Student: The target is aspartate kinase from Bacteria candidate phyla.

Target sequence: MEIKGNRNVARVTVHGVPDKPGEAGRLFDTLGEHNVNVELISPSPGEGRTMDISFAVTADDLENVVNIIKKLYSHKISFDKEVAMLSLYSDGLGKSPGVAGKVFSTLGDNDINIELISASINSISALIKEKYLEKSIEILKQTLD

Starting minibinder: SVKYKMKASISPDEKAKFNGKGDPDEILEKAKKLIKFQKKHYEEYLRVRRPELSEEEIEEYMKEFREDAEILLPIVKAAVEDIKEKRRKKQ

Co-folded model of the target and the binder:
């Protein structure tokens, strides 16, 4: 198992996006036109008929992304540049939900909140506060061998 | 080709944190609802913003999303079960 950390990330959330076909896509198309690499895209229900869209970008891109989004949406963006991406790689990791679930629960036992998580067959990616990155890597190495 | 591929993912709101202090059953239920919401919006994106895609191409992208969701949800369930087990042992 390989465990990696990336401090060069920031979380962005665009609030109050209309929950209408194609509205989330307008955001993604605009970011793509500016060659912004976007990860962990997570739309979620907001107030009324709106949604909130969270995602991660390279920390170096954050100021540019915020400016782009403010031109597209008139009001509500939040961001956090004190985060890090924690990534775990192992063949068939997604086929072993008990082992993979320990990533989640072990961090929780140590009071480390997972702000965003995704998984595929060979990997788990999680966004956590940057200050916990080194502790998280150490704890997971001790727990998952 | 699709410029962005949506990957099934889970993010809590500020009030429902994914740590050892949150309600485990609520974590899993929120994850299921969130993935259903993402699936709907991903398909709408593909159909509305990518009209050049054929039905077969759209199904290929949606299959990838579903496969990732089928991996992620059992992981969340296993984490929830582990949290519950650890809390039971502390009692």
């Amino acid at each position: 198992m390989e465990i990696k950390g990336n401090r060069n990330v920031a979380r962005v959330t665009v609030h109050g996006v209309p929950d209408k076909p194609g509205e989330a896509g307008r955001l993604f198309d605009t970011l793509g036109e500016h060659n912004v690499n976007v990860e962990l895209i997570s739309p979620s229900p907001g107030e009324g008929r709106t949604m909130d869209i969270s995602f991660a970008v390279t920390a170096d891109d954050l100021e540019n992304v915020v400016n782009i989004i403010k031109k597209l949406y008139s009001h509500k963006i939040s961001f956090d540049k004190e985060v890090a991406m924690l990534s775990l790689y192992s063949d068939g990791l997604g086929k072993s939900p008990g082992v993979a679930g320990k990533v989640f629960s072990t961090l929780g036992d140590n009071d480390i909140n997972i702000e965003l998580i995704s998984a595929s067959i060979n990997s788990i990616s999680a966004l956590i506060k940057e200050k916990y990155l080194e502790k998280s890597i150490e704890i997971l190495k001790q727990t998952l061998d | 080709s699709v410029k962005y591929k949506m990957k099934a993912s889970i993010s809590p709101d500020e009030k429902a944190k994914f740590n050892g202090k949150g309600d485990p059953d609520e974590i899993l239920e929120k994850a299921k609802k969130l993935i259903k919401f993402q699936k709907k919006h991903y398909e709408e994106y593909l159909r509305v913003r990518r009209p050049e895609l054929s039905e077969e191409e759209i199904e290929e992208y949606m299959k990838e999303f579903r496969e990732d969701a089928e991996i992620l949800l059992p992981i969340v369930k296993a984490a929830v079960e582990d949290i519950k087990e650890k809390r039971r042992k502390k009692q």

Every structure and every effect on binding here is a computational prediction, not a measurement.

What happens if the binder takes phenylalanine 18 to methionine, phenylalanine 37 to leucine, glutamate 44 to leucine and leucine 72 to valine?

Tutor: This mutant is predicted to bind far worse. Leu37 keeps the target's Pro43, Ser44 and Pro45 but loses its Asp19 and Met51, while Met18 only grazes target Ile114. The missing rings may matter, though all the substitutions act together and the binder shifts position.

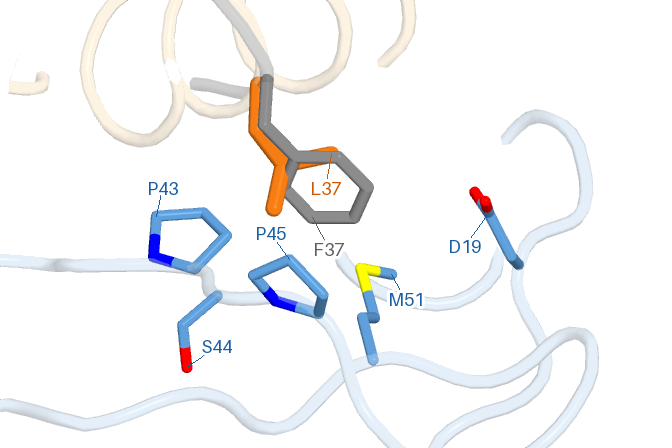
Phenylalanine 37 to leucine near target Asp19, Pro43 and Met51, with the old side chain gray, the new orange and target residues blue. These views use one predicted model apiece and draw its polar contacts as dashes; the text goes by what most predictions agree on, which may be fewer bonds.

Student: What about isoleucine 10 to valine, lysine 21 to glutamate, lysine 40 to arginine and leucine 72 to phenylalanine?

Tutor: Predicted binding is about the same, so the start remains the working design. Phe72 adds packing against target Phe104 and Ile117, perhaps offsetting Glu21, which turns a salt bridge with target Asp111 into a meeting of like charges.

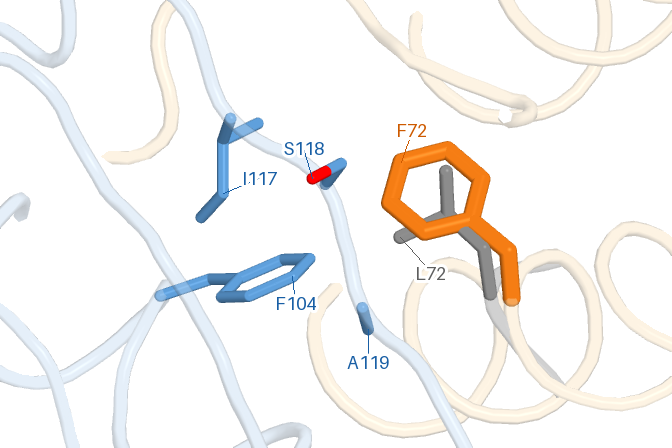
Leucine 72 to phenylalanine near target Phe104, Ile117, Ser118 and Ala119.

Student: And alanine 8 to arginine, phenylalanine 37 to leucine, arginine 49 to methionine and alanine 79 to leucine?

Tutor: It is predicted to bind far worse. Binder positions 37 and 49 both lose their hold, including the salt bridge to target Asp29, which suggests a loosened first helix.

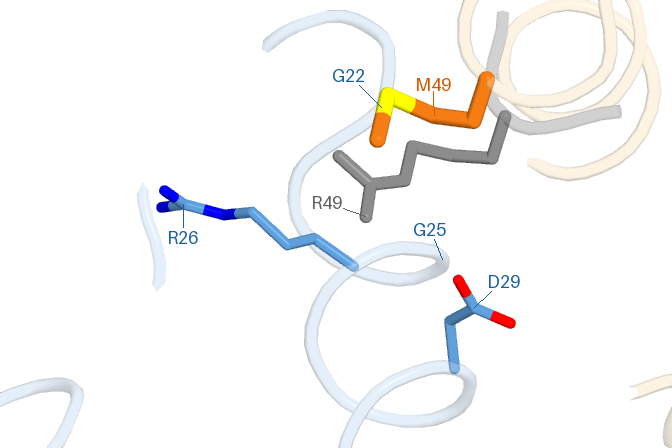
Arginine 49 to methionine near target Gly25, Arg26 and Asp29.

Student: Methionine 6 to aspartate, isoleucine 10 to glutamine, glutamine 38 to asparagine and alanine 79 to proline?

Tutor: The prediction is far worse binding, with no reliable placement from which to read contacts. Polar groups replace hydrophobic ones that lay against target Phe28 and Ile117, and proline may disrupt the binder's second helix.

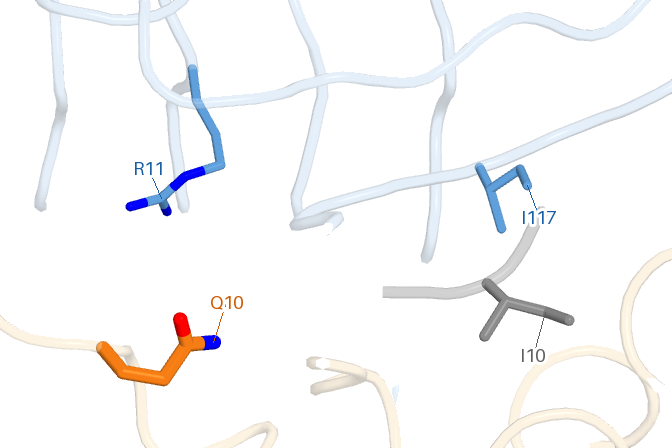
Isoleucine 10 to glutamine, overlaid on the working design's pose, near target Arg11 and Ile117.

Student: How about lysine 21 to tyrosine, glutamine 38 to histidine, aspartate 68 to valine and proline 74 to isoleucine?

Tutor: Predicted binding hardly changes, and nothing is kept. Tyr21 loses the salt bridge to target Asp111 and His38 the hydrogen bond to target Ser42, so neither link seems essential.

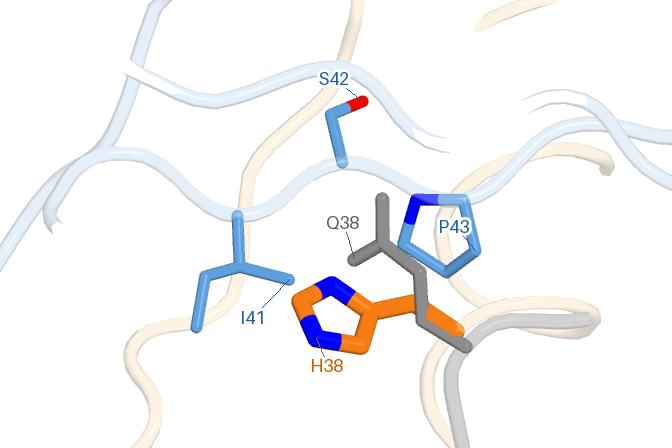
Glutamine 38 to histidine near target Ile41, Ser42 and Pro43.

Student: Phenylalanine 18 to leucine with isoleucine 83 to glutamate?

Tutor: It is predicted to bind about equally well, so the working design stands. Leu18 rests against target Phe104 instead of Ile114, plausibly trading one hydrophobic contact for another.

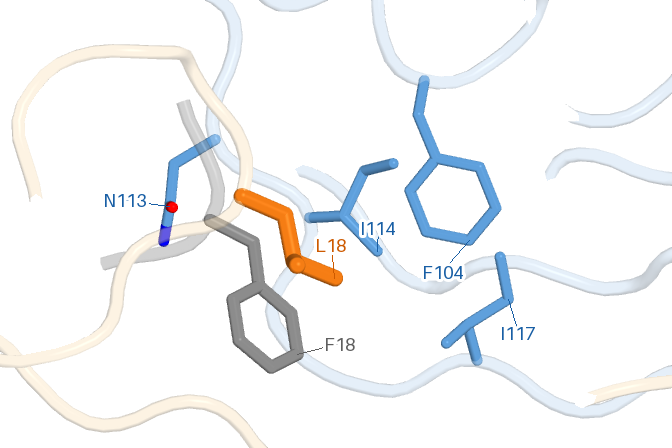
Phenylalanine 18 to leucine near target Phe104 and Ile114.

Student: What of serine 9 to threonine and aspartate 82 to leucine?

Tutor: This mutant is predicted to bind better and becomes the working design. Thr9 gives up a hydrogen bond to the target's Ile41 backbone but nestles against its Leu40, Ser42 and Leu116. Leu82 loses the hydrogen bond to target Ser105, still lies against it and reaches target Lys102. Added nonpolar contact at either site could explain the gain.

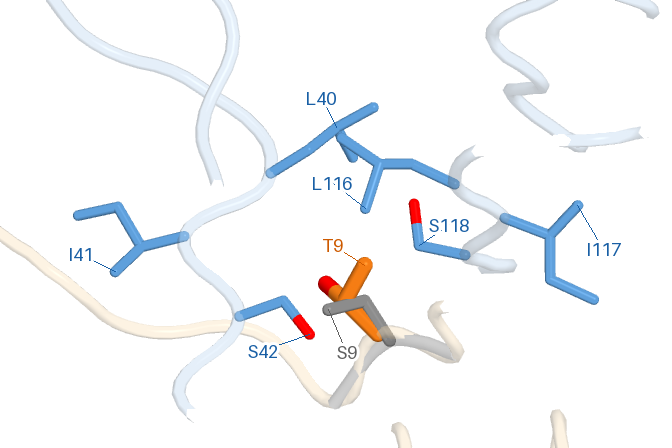
Serine 9 to threonine near target Leu40, Ser42 and Leu116.

Student: Phenylalanine 18 to alanine and phenylalanine 37 to glutamate?

Tutor: The pair is predicted to bind worse. Ala18 leaves the target's hydrophobic patch of Phe104, Ile114 and Ile117. Glu37 gives up the ring's broad packing and puts negative charge beside target Asp19.

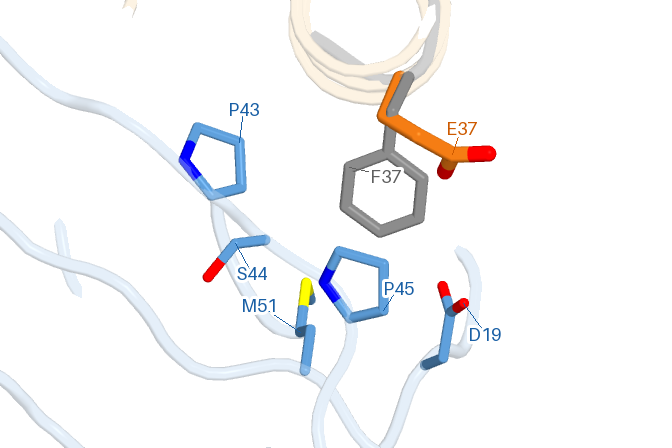
Phenylalanine 37 to glutamate near target Asp19, Pro43 and Met51.

Student: And alanine 8 to histidine, proline 74 to valine, alanine 79 to serine and leucine 82 to glutamate?

Tutor: Predicted binding is worse. Glu82 keeps target Ser105 but loses target Lys102, and Ser79 brings a polar group against target Phe104. That surface may prefer nonpolar partners, though no substitution is isolated.

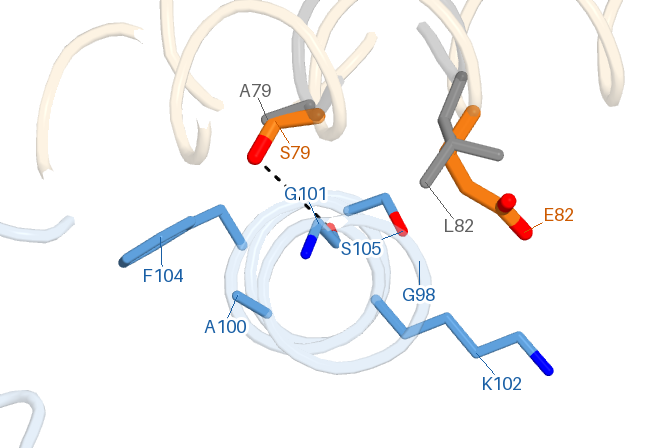
Leucine 82 to glutamate and alanine 79 to serine near target Lys102, Phe104 and Ser105.

Student: Serine 11 to threonine with aspartate 68 to glutamate?

Tutor: It is predicted to bind better, and both join the working design. Thr11 settles against target Leu116, while Thr9 takes over the hydrogen bond to target Ser42. Glu68 only brushes target Ala119, so threonine's extra methyl is a plausible but unproven cause.

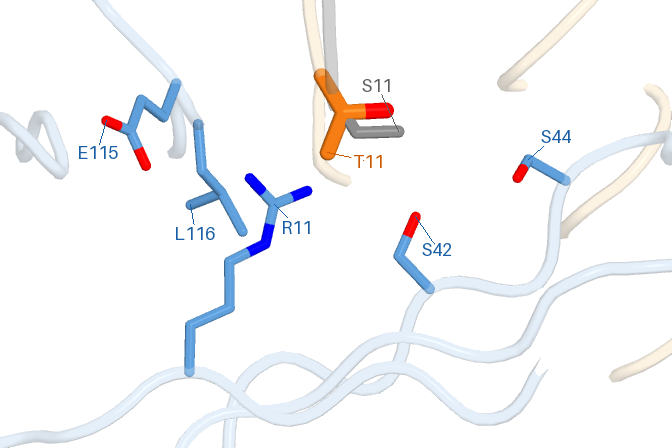
Serine 11 to threonine near target Ser42 and Leu116.

Student: What about phenylalanine 18 to glutamate, lysine 21 to alanine, glutamate 68 to aspartate and alanine 79 to leucine?

Tutor: This one is predicted to bind worse. Glu18 abandons the target's hydrophobic patch, a likely cost. Leu79 meets target Phe104 and Ser105 instead of Gly101, with uncertain effect.

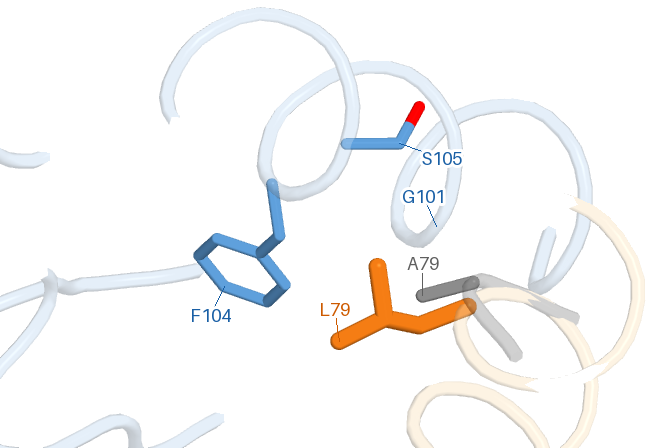
Alanine 79 to leucine near target Gly101, Phe104 and Ser105.

Student: Tyrosine 4 to glutamate, lysine 7 to alanine, threonine 11 to tryptophan and arginine 49 to tyrosine?

Tutor: Worse binding is predicted. Glu4 and Ala7 lose hydrogen bonds to the target backbone at Val36 and Ala119 respectively, and Tyr49 cannot keep the salt bridge to target Asp29. Trp11 touches more of the target, apparently without compensating.

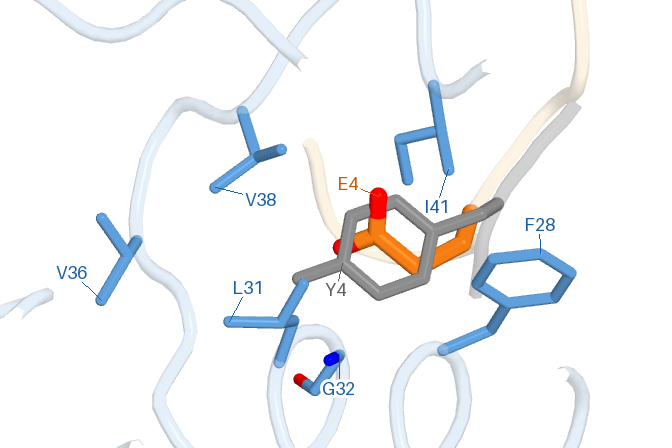
Tyrosine 4 to glutamate near target Phe28, Val36 and Val38.

Student: How about valine 2 to alanine and glutamine 38 to tyrosine?

Tutor: The mutant is predicted to bind far worse. Ala2 loses a backbone hydrogen bond with target Gly32. Tyr38 bonds to the target's Ile41 backbone instead of Ser42, and binder Thr9 rearranges its contacts. Since histidine seemed tolerable without that Ser42 bond, tyrosine's bulk or the change at position 2 may be responsible.

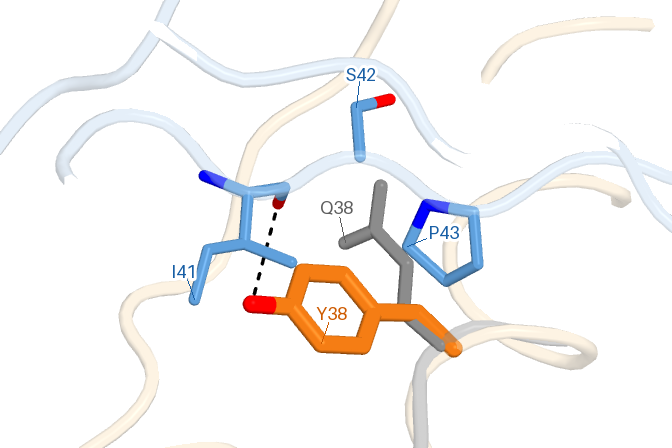
Glutamine 38 to tyrosine near target Ile41, Ser42 and Pro43.

Student: Glutamate 44 to glutamine and proline 74 to valine?

Tutor: It is predicted to bind worse. The new residues still meet target Pro21 and Pro97 respectively, so their own contacts do not explain the drop.

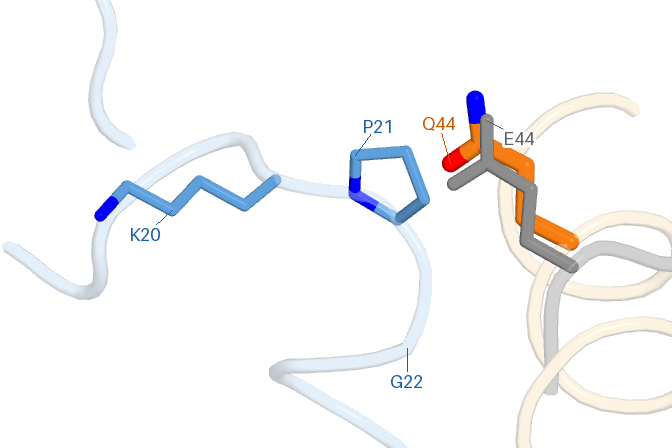
Glutamate 44 to glutamine near target Pro21.

Student: And proline 12 to leucine, histidine 41 to glutamate, glutamate 44 to aspartate and arginine 49 to glutamate?

Tutor: This mutant is predicted to bind better and becomes the working design. Leu12 lies against target Ile114 and forms a backbone hydrogen bond with target Glu115, plausibly using the amide hydrogen that proline lacks. Glu49 makes a salt bridge with target Arg26, replacing arginine's with target Asp29. Glu41 bonds to the target's Ala24 backbone, though it sits near the like-charged Asp19 that histidine bonded to. Asp44 stays on target Pro21. The credit belongs to the set.

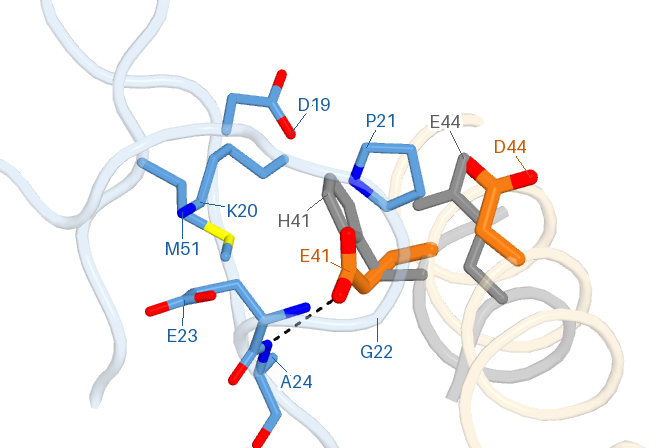
Histidine 41 to glutamate and glutamate 44 to aspartate near target Asp19, Pro21 and Ala24.

Student: Glutamate 41 to proline with glutamate 68 to leucine?

Tutor: Predicted binding is far worse. Pro41 loses the hydrogen bond to target Ala24 and probably distorts the binder's first helix. Binder Tyr4 also loses target Phe28, while Leu68 gains packing against target Ser120.

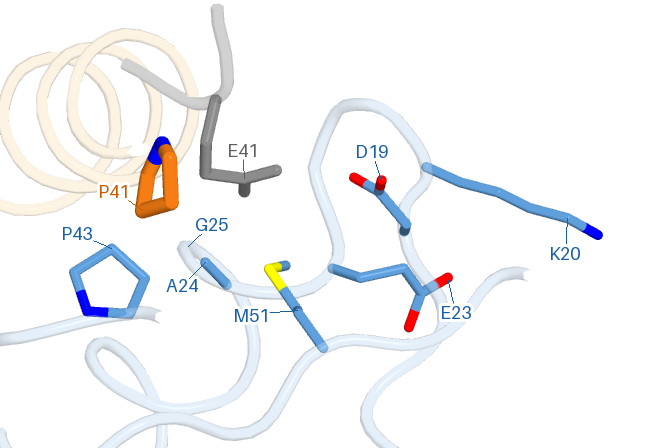
Glutamate 41 to proline near target Ala24, Pro43 and Met51.

Student: Which design comes out best?

Tutor: The working design with Thr9, Thr11, Leu12, Glu41, Asp44, Glu49, Glu68 and Leu82, which is predicted to bind far better than the start.

Final sequence: SVKYKMKATITLDEKAKFNGKGDPDEILEKAKKLIKFQKKEYEDYLRVERPELSEEEIEEYMKEFREEAEILLPIVKAAVELIKEKRRKKQ

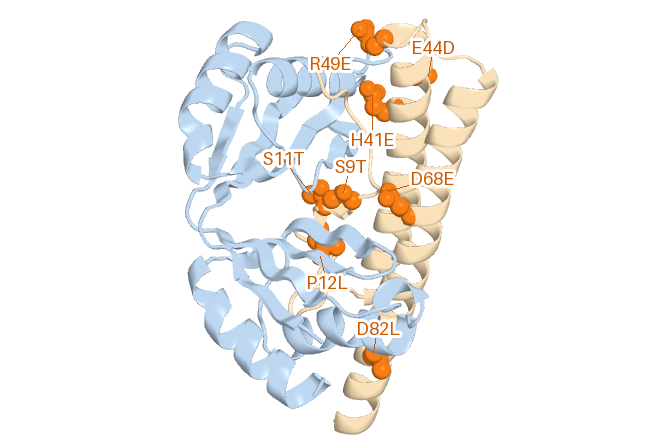
The final complex, with the target pale blue, the binder pale orange and side chains that differ from the start as orange spheres.

Student: What does this target want from a binder?

Tutor: The predictions favor a binder strand whose Ile10 and Leu12 pair with the target backbone at Ile117 and Glu115, with threonines at 9 and 11 offering both packing and hydrogen bonds. They favor a large hydrophobic residue at 18 for the target's Phe104 patch, Phe37 across target Pro43 to Pro45, and Tyr4 against target Phe28.

On the binder's first helix, Gln38, Glu41 and Glu49 supply polar partners for target Ser42, Ala24 and Arg26. On the second, nonpolar Ile71, Pro74, Ile75, Ala79 and Leu82 cover the target from Gly94 to Ser105.

Because the substitutions come in groups, the warnings are inferences: avoid tiny or charged residues at binder position 18, losing the ring at 37, tyrosine at 38, and new prolines within the helices.